# An antibody Fv against a SEC-C motif-containing protein

A tryptophan on a β-strand marked the site, where two heavy-chain loops of the starting antibody Fv met a cluster of aromatic side chains. It belonged to the target, a SEC-C motif-containing protein from Intrasporangiaceae, possibly represented here by a single domain. All structures and outcomes below came from a predictive model rather than measurement, and real binding may differ.

Target sequence: MTAEQGCRCGADAPFAAHCEPLLDGEPAATAEALMRSRYTAYALLQQGDSRAAAHLWRTWHPRTRPATVEPSPGLRWTGLTVRGSSGGDDDATGQVRFVAAWEIGEGATRQHGELAETADFVRRGGRWVYLEGRAD

Starting design: VH: EVQLVESGGGLVQPGGSLRLSCAASGFTNIINRMHWVRQAPGKGLEWVAEFNLLLGLKYYADSVKGRFTISADTSKNTAYLQMNSLRAEDTAVYYCARDDGRITFTGTRGYFDYWGQGTLVTVSS VL: DIQMTQSPSSLSASVGDRVTITCRASQSIGSYLAWYQQKPGKAPKLLIYSASKLASGVPSRFSGSRSGTDFTLTISSLQPEDFATYYCQQDYLRPFTFGQGTKVEIK

The two are predicted to dock like this:
């Protein structure tokens, strides 16, 4: 595979310049940036990336955080479309409305689906964290 | 016909372990949104654990965190609850239940539209 | 955790009576509230979801309503088969919590 021209999250920037710094621990500047990095982490989790679960854990509000986040056998996240967002430098809360596409299985048994969500984000200690989602 | 059937309950001493099973039938899809809810004798209902198979998410009530582990075997359409370090206060009928929620990255929110008939766990000397 | 305070803890009523059970949430939960019926020795059965929506197969004498953080289950005309314990449950935030239950006894 040639170097990826864009990030898995759909941003017009390379992974190394967009989501990777956030996976490595840099704070997200906006709620949307965090959400895109969390989507990228979900995609990389399915491929065994060692940072993905930790990123998801660190950026999850403790109130709603699951006990574990593990890859699902045969699942691939195949795209992200952001429909709208709020939550910038001066905001305490943010919201991102998006659709995440997935596939499971191979060949003739391959299945497809979408997760459509309105996700809420809040600042905690100066950092954006994912609070929870509601299905659209 | 949709059915959820629990098994594996019984009498166990404090500090012991049990593994509960929840076999699903009549579903056209793999069980991926299962919960365990328990009811101590003569008492109300307590949500215990949740597994979302699509997202690989597990959630536990504080009262069981670190002692109970939820899991599933999709090839058998069966969910499990491994209960370790059991205490007298874990004595209850354990139900498996399915939520009717749509999935988000936090799993599901839901009310439980299908319940098994329960399996009794008694923790006593 | 969101506490669900249910009242009364028990009541006795005659066939044909209107019965009202209330449930109060310790914080705003929107309409993320369900009601269950449980008969002795049986699993709970869903009656109402989303505060006011009747589950499939549930008789129309059951209804639910919301006012702020106060939720009400109403049985418009009590029938002999309605002898049971009723629980509310919030599905707004984990842990999903239940009220203590209301036992309805037929006089």
């Amino acid at each position: 595979m040639t170097a990826e021209q864009g990030c898995r999250c759909g941003a017009d920037a390379p992974f190394a310049a967009h989501c990777e710094p956030l996976l490595d621990g840099e704070p997200a500047a906006t709620a949307e940036a965090l959400m895109r990095s969390r989507y990228t982490a979900y995609a990389l989790l399915q491929q065994g990336d060692s940072r993905a679960a930790a990123h998801l854990w660190r950026t999850w509000h403790p109130r709603t955080r699951p006990a574990t986040v593990e890859p699902s056998p045969g699942l691939r996240w195949t795209g992200l479309t952001v429909r709208g967002s709020s939550g910038g430098d001066d905001d305490a809360t943010g919201q991102v409305r998006f659709v995440a596409a997935w596939e499971i299985g191979e060949g003739a048994t391959r299945q497809h689906g979408e997760l459509a969500e309105t996700a809420d984000f809040v600042r905690r200690g100066g950092r954006w964290v994912y609070l929870e989602g509601r299905a659209d | 016909e949709v059915q959820l059937v629990e098994s594996g309950g019984g009498l166990v001493q404090p500090g012991g372990s049990l593994r509960l099973s929840c076999a699903a039938s009549g579903f056209t899809n793999i069980i991926n949104r299962m919960h365990w809810v328990r009811q101590a004798p003569g008492k109300g209902l307590e949500w215990v654990a949740e597994f979302n198979l699509l997202l690989g998410l597990k959630y536990y009530a504080d009262s069981v965190k670190g002692r109970f582990t939820i899991s599933a075997d999709t090839s058998k359409n069966t969910a499990y609850l491994q209960m370790n370090s059991l205490r007298a206060e874990d004595t209850a009928v354990y139900y498996c239940a399915r939520d009717d929620g749509r999935i988000t990255f936090t799993g599901t929110r839901g009310y439980f539209d299908y319940w098994g008939q329960g399996t009794l766990v008694t923790v006593s000397s | 955790d969101i506490q669900m305070t249910q009242s009364p803890s028990s009541l006795s009523a005659s066939v044909g009576d209107r019965v009202t059970i209330t449930c109060r949430a310790s914080q705003s939960i929107g309409s993320y509230l369900a009601w269950y019926q449980q008969k002795p020795g049986k699993a709970p059965k869903l009656l109402i979801y989303s505060a006011s929506k009747l589950a499939s197969g549930v008789p129309s004498r059951f209804s639910g309503s919301r006012s702020g953080t106060d939720f009400t289950l109403t049985i418009s005309s009590l029938q002999p088969e309605d002898f049971a314990t009723y629980y509310c449950q919030q599905d707004y935030l984990r842990p999903f919590t239940f009220g203590q239950g209301t036992k309805v006894e037929i006089k």

Binder residues carry H: for the heavy chain or L: for the light chain, while target residues have no prefix. Numbering is sequential along each chain.

At the start, that tryptophan, Trp77, touched H:Leu55 of CDR-H2 and H:Phe105 of CDR-H3. CDR-H2 also ran alongside the target from Arg65 to Ser72, and CDR-H3 reached the strand from Tyr130 to Ala135.

## 1. H:L55S, H:F105Y and L:L93Y

The combination of H:L55S, H:F105Y and L:L93Y was predicted to impair binding severely. Beforehand, H:Leu55 had rested on Trp77, H:Phe105 had filled a largely aromatic pocket, and L:Leu93 in CDR-L3 had grazed Arg63, Thr64 and Glu132. The candidate could not be placed reliably on the target, so its contacts were unknown. Lost nonpolar surface or a poorly accommodated hydroxyl may have mattered, but no mutation could be singled out. The starting design remained the running best.

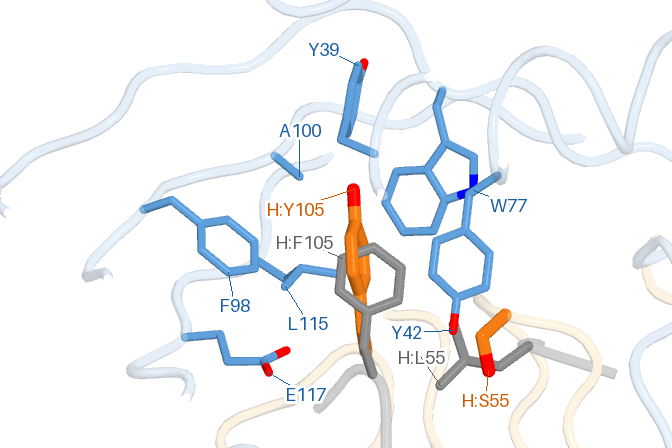
H:F105Y and H:L55S near Tyr42, Trp77, Phe98 and Glu117, with old side chains in gray, new ones in orange and target residues in blue. The close-ups each come from a single predicted structure, whose polar contacts are dashed; the text counts only contacts that most of the models share.

## 2. H:L55T, H:F105M and H:T106G

The variant with H:L55T, H:F105M and H:T106G was expected to bind more strongly, and all three mutations were carried forward. H:Thr55 still touched Trp77. H:Met105 retained the phenylalanine's contacts with Tyr42, Trp77, Phe98 and Leu115, gave up Ala100 and Tyr130, and reached Tyr39. Its backbone now hydrogen-bonded to Tyr42 as well as Glu117. H:Gly106 only skimmed the surface that threonine had covered.

Elsewhere, H:Ile31 met Trp102 and H:Thr108 formed a backbone bond with Gly133, while CDR-H2 lost links to Val69, Glu70 and Ser72. A flexible methionine beside a glycine may have settled more easily among the rings, although the gain belonged to the set as a whole.

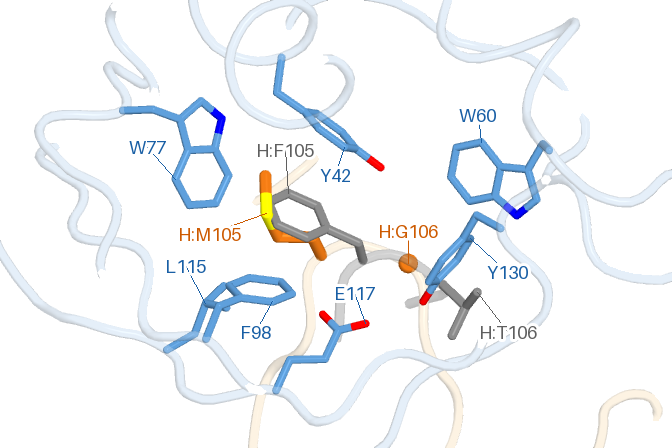
H:F105M and H:T106G among Tyr42, Trp60, Trp77, Phe98 and Tyr130.

## 3. H:L53A

In mutant H:L53A, predicted binding was diminished, and the leucine was kept. This CDR-H2 residue had only brushed Ser72, whereas alanine made a backbone hydrogen bond to it, and H:Arg109 gained a salt bridge with Glu132. However, H:Ile31 left Trp102, H:Thr55 left Trp77, and H:Thr108 lost its backbone bond with Gly133. The leucine perhaps served indirectly, holding nearby residues against the tryptophans.

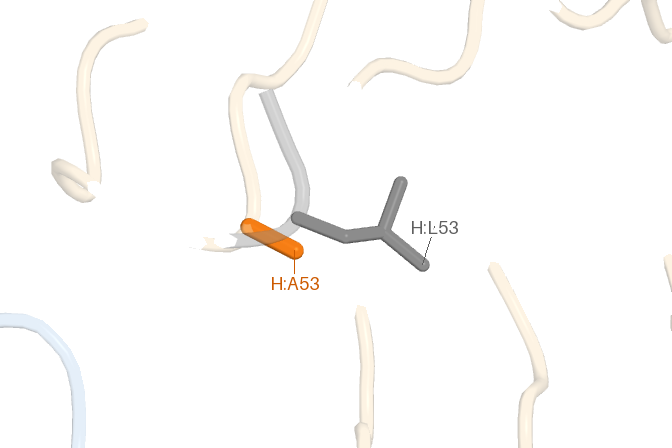
H:L53A, with no target residue near enough to be drawn.

## 4. H:L57V

Against the running best, H:L57V gave stronger modelled binding and was adopted. Leucine at this CDR-H2 position had lain against Trp60 and Pro66; valine kept both and added Val69. Nearby, H:Leu53 bonded to Ser72, H:Leu54 reached Trp77 and H:Thr55 reached Tyr42. The shorter side chain apparently let the loop sit more snugly, outweighing the loss of the H:Thr108 backbone bond with Gly133 and of a contact between L:Tyr32 and Arg134.

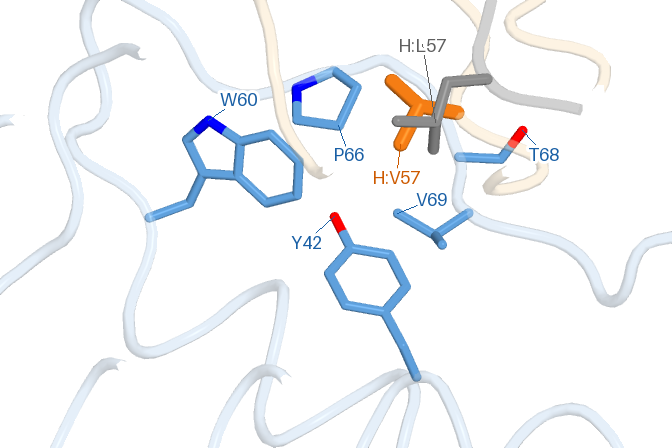
H:L57V beside Trp60, Pro66 and Val69.

## 5. H:L54W

H:L54W merited a look, because it was predicted to impair binding greatly. Leucine in this part of CDR-H2 had nestled among Leu75, Trp77, Trp102 and Leu115, its backbone bonded to Ser72. Tryptophan gained Ile104 but lost Leu115 and that bond. H:Ile31 also parted from Trp102, and H:Thr55 from Trp77. The indole was probably too large to fit without displacing its neighbours, and the candidate was set aside.

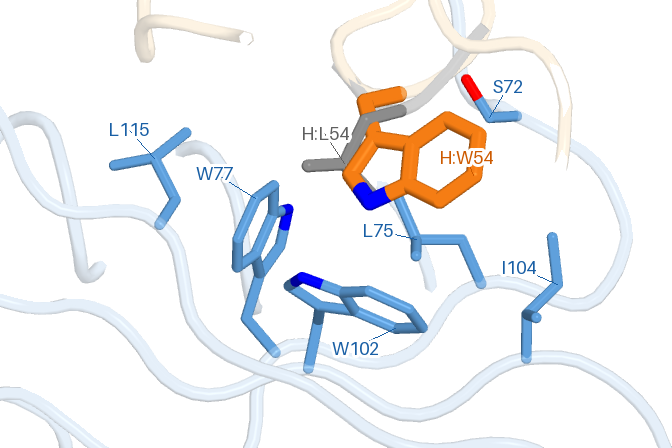
H:L54W among Leu75, Trp77, Trp102, Ile104 and Leu115.

## 6. H:I30F

The H:I30F variant was expected to bind about as strongly as the running best, which stayed unchanged. Isoleucine in CDR-H1 had leaned on Gln111, while phenylalanine found no lasting partner. This contact between a nonpolar side chain and a polar residue seemed to contribute little.

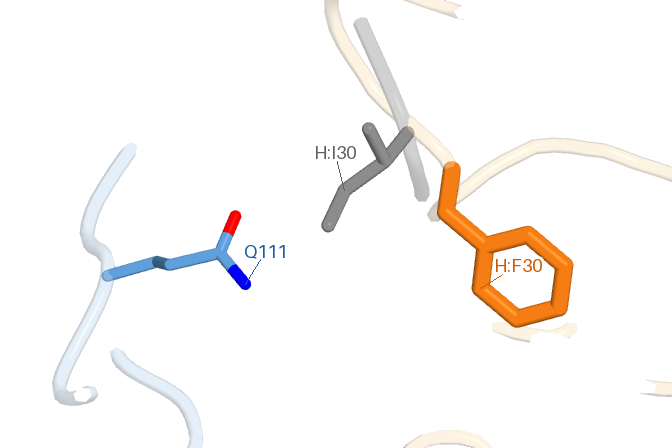
H:I30F next to Gln111.

## 7. H:T55Y

In mutant H:T55Y, computed binding was sharply diminished, so threonine stayed. Tyrosine preserved the contacts with Tyr42 and Trp77 and added Leu115. Yet H:Leu54 and H:Gly56, on either side, lost their backbone bonds to Ser72, and H:Ile31 lost Trp102. New contacts elsewhere with Ile104 and Tyr130 did not compensate. The bulky ring may have levered the CDR-H2 backbone away from its partners.

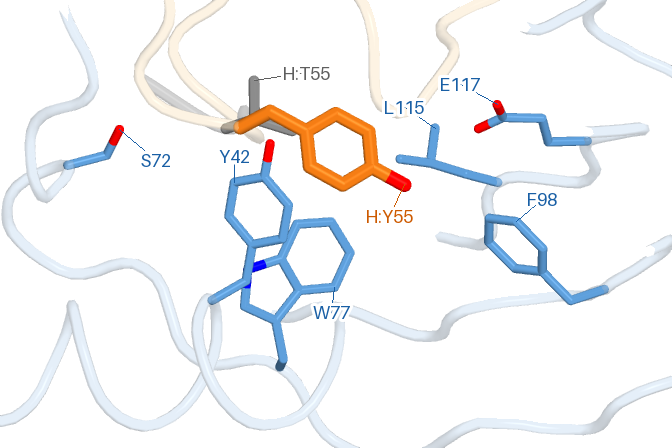
H:T55Y with Tyr42, Ser72, Trp77 and Leu115.

## 8. H:I30G

Compared with the running best, H:I30G was about equivalent in predicted binding and was not retained. Glycine gave up the Gln111 contact, and the H:Gly56 bond to Ser72 also disappeared. Since both a large ring and the absence of a side chain were tolerated, this CDR-H1 position appeared to bear little load.

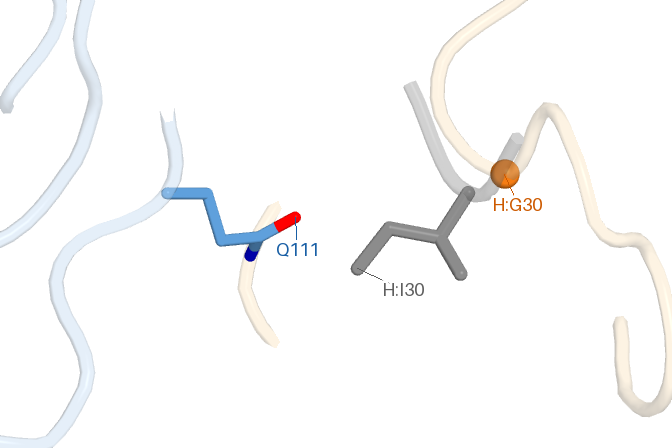
H:I30G next to Gln111.

## 9. H:K58M, H:M105W and H:G107K

Together, H:K58M, H:M105W and H:G107K were predicted to impair binding badly, and none was kept. In CDR-H2, H:Met58 maintained the backbone pairing with Ala67 and Thr68 but, being uncharged, lost the salt bridge to Glu70. H:Trp105 stayed in the pocket without methionine's contact with Tyr39 or its bond to Tyr42. H:Lys107 lost the backbone bonds that glycine had made to Tyr130 and Gly133, and H:Thr55 came away from Tyr42 and Trp77. Lost charge pairing, crowding and a less pliable CDR-H3 were all plausible causes that could not be separated.

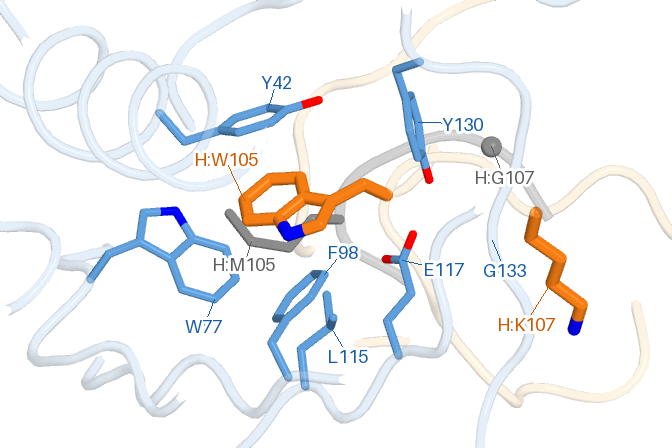
H:M105W and H:G107K near Tyr42, Trp77, Phe98, Tyr130 and Gly133.

## 10. H:Y59N

The H:Y59N variant was expected to bind much less strongly and was dropped. This CDR-H2 tyrosine had lain along Arg65 and Pro66 while hydrogen-bonding to the Thr64 backbone. Asparagine kept Pro66 and bonded to the Ala67 backbone instead. Farther along, H:Leu54 and H:Gly56 lost Ser72, and H:Thr55 lost Trp77. Aromatic rings pair well with proline and arginine, and this one probably steadied the whole loop in a way that a short amide could not.

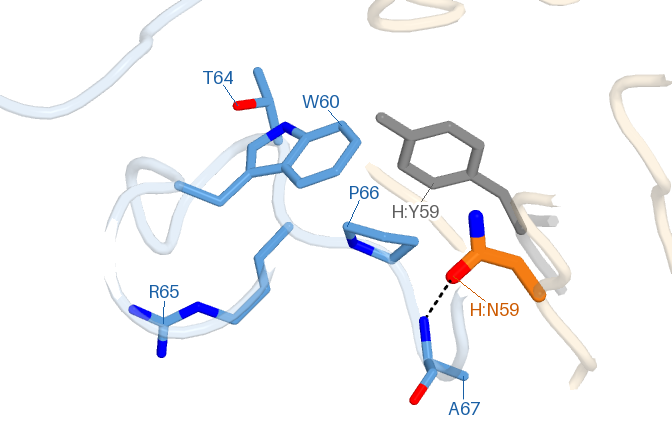
H:Y59N alongside Thr64, Arg65, Pro66 and Ala67.

## 11. H:T108D

In mutant H:T108D, modelled binding was roughly preserved, and the running best stood. The CDR-H3 threonine had hydrogen-bonded to the Gly133 backbone, whereas aspartate made only glancing contact with Gly133, Arg134 and Ala135. The bond was apparently dispensable, perhaps because water could replace it.

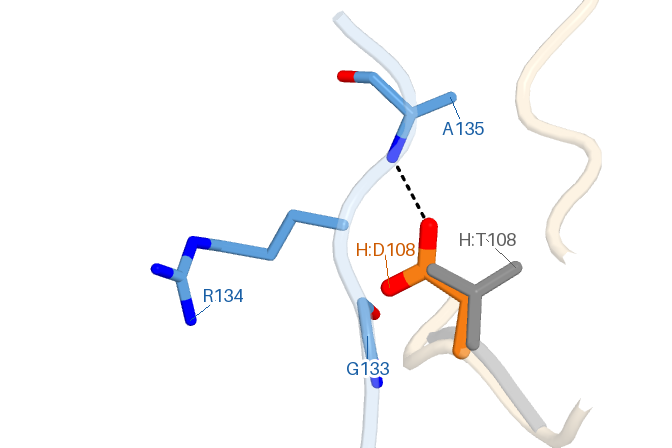
H:T108D beside Gly133, Arg134 and Ala135.

## 12. H:L54Q

Set against the running best, H:L54Q was far weaker in predicted binding and was rejected. The binder adopted a different pose, in which glutamine lay against Ile104 and Gln111 with a backbone bond to Thr109, having left leucine's hydrophobic niche. Burying an amide there was probably costly. Taken with the tryptophan result, this suggested that the niche selected for both size and nonpolar character.

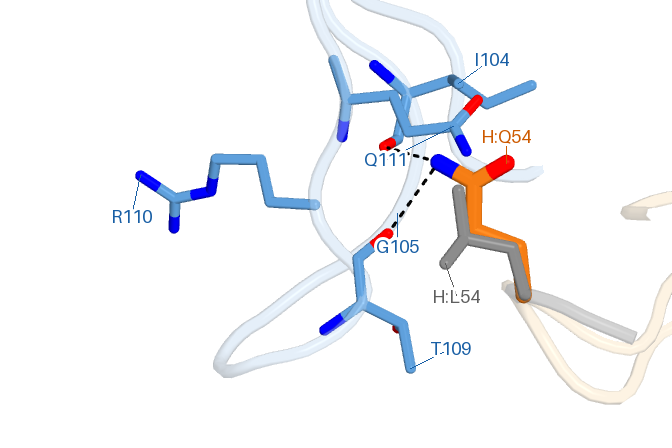
H:L54Q near Ile104, Thr109 and Gln111, with the old binder laid onto the new pose.

## 13. H:N29I

H:N29I deserved attention, because it was predicted to improve binding, and it joined the running best. Neither asparagine nor isoleucine at this CDR-H1 position made persistent contact with the target. The only contact gained was between neighbouring H:Ile30 and Ile104. A change in loop shape was possible, but the contacts did not fully explain the result.

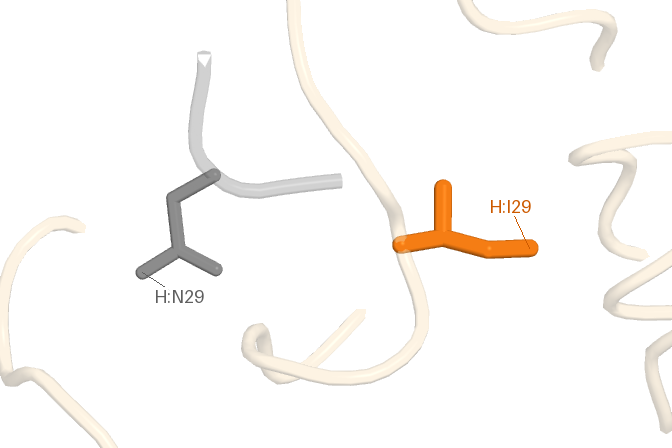
H:N29I, with the old binder laid onto the new pose and no target residue near enough to be drawn.

## 14. H:R109K

The H:R109K variant was expected to bind about as strongly, and arginine was left in place. Both side chains formed a salt bridge from CDR-H3 to Glu132, suggesting that a positive charge sufficed for this pairing, whether it came from a guanidinium group or an amine.

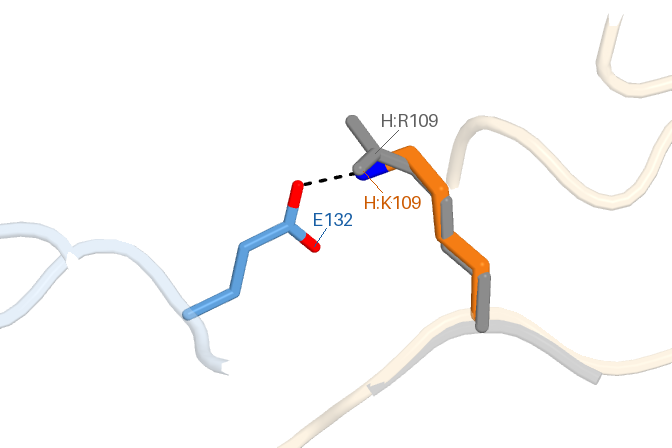
H:R109K beside Glu132.

## 15. H:R102K

In mutant H:R102K, predicted binding was essentially preserved, and the running best was unchanged. Arginine in CDR-H3 had touched Ala135 and Asp136 and hydrogen-bonded to the latter's backbone. Lysine kept only Ala135. Contacts with the very end of the target chain, where mobility is common, seemed to add little.

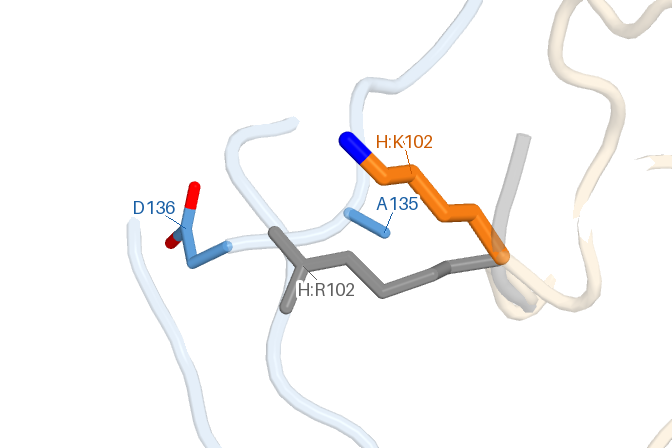
H:R102K beside Ala135 and Asp136.

## 16. H:I30L, H:R102K and H:I103P

Relative to the running best, the candidate with H:I30L, H:R102K and H:I103P was about equivalent in computed binding and was not adopted. H:Leu30 touched Trp102 in addition to Ile104. In CDR-H3, H:Lys102 had only a faint hold on Ala135 and Asp136, and H:Pro103 loosened isoleucine's contact with Leu115. H:Leu54 also lost Leu75. The changes may each have been minor, or they may have offset one another.

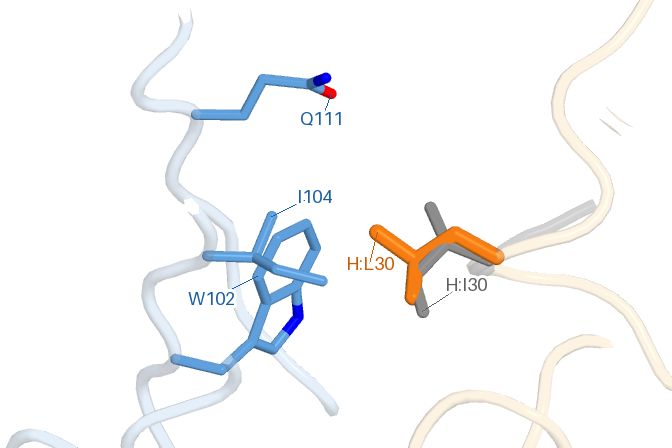
H:I30L near Trp102, Ile104 and Gln111.

## The resulting design and what the target asked of it

The best design overall carried H:N29I, H:L55T, H:L57V, H:F105M and H:T106G. It was predicted to bind far better than the start, with a confidently modelled interface.

Final design: VH: EVQLVESGGGLVQPGGSLRLSCAASGFTIIINRMHWVRQAPGKGLEWVAEFNLLTGVKYYADSVKGRFTISADTSKNTAYLQMNSLRAEDTAVYYCARDDGRITMGGTRGYFDYWGQGTLVTVSS VL: DIQMTQSPSSLSASVGDRVTITCRASQSIGSYLAWYQQKPGKAPKLLIYSASKLASGVPSRFSGSRSGTDFTLTISSLQPEDFATYYCQQDYLRPFTFGQGTKVEIK

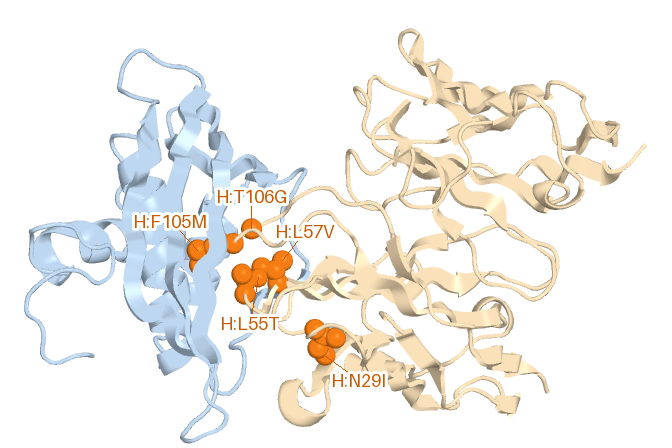
The whole final complex, with the target in pale blue, the binder in pale orange and side chains that differ from the start as orange spheres.

The predictions favored an interface carried by CDR-H2 and CDR-H3, with little from the light chain. In CDR-H2, they favored leucine at H:54 in the niche beside Trp77 and Trp102, a compact residue such as threonine at H:55, valine at H:57 against Trp60, Pro66 and Val69, and tyrosine at H:59 along Arg65 and Pro66. Leucine at H:53 and, in CDR-H1, isoleucine at H:29 appeared to help indirectly.

In CDR-H3, the preferred arrangement placed methionine at H:105 in the aromatic pocket, followed by glycines at H:106 and H:107. These choices, like the lysine at H:58 that paired with Glu70, were tested only in combinations. Positions H:30, H:102, H:108 and H:109 tolerated the replacements tried.

Above all, the predictions argued against large aromatic rings at H:54 or H:55, a polar amide at H:54, and shortening H:Leu53 or H:Tyr59. They favored side chains that fitted the target's aromatic surface while leaving the binder's backbone able to reach its hydrogen-bonding partners.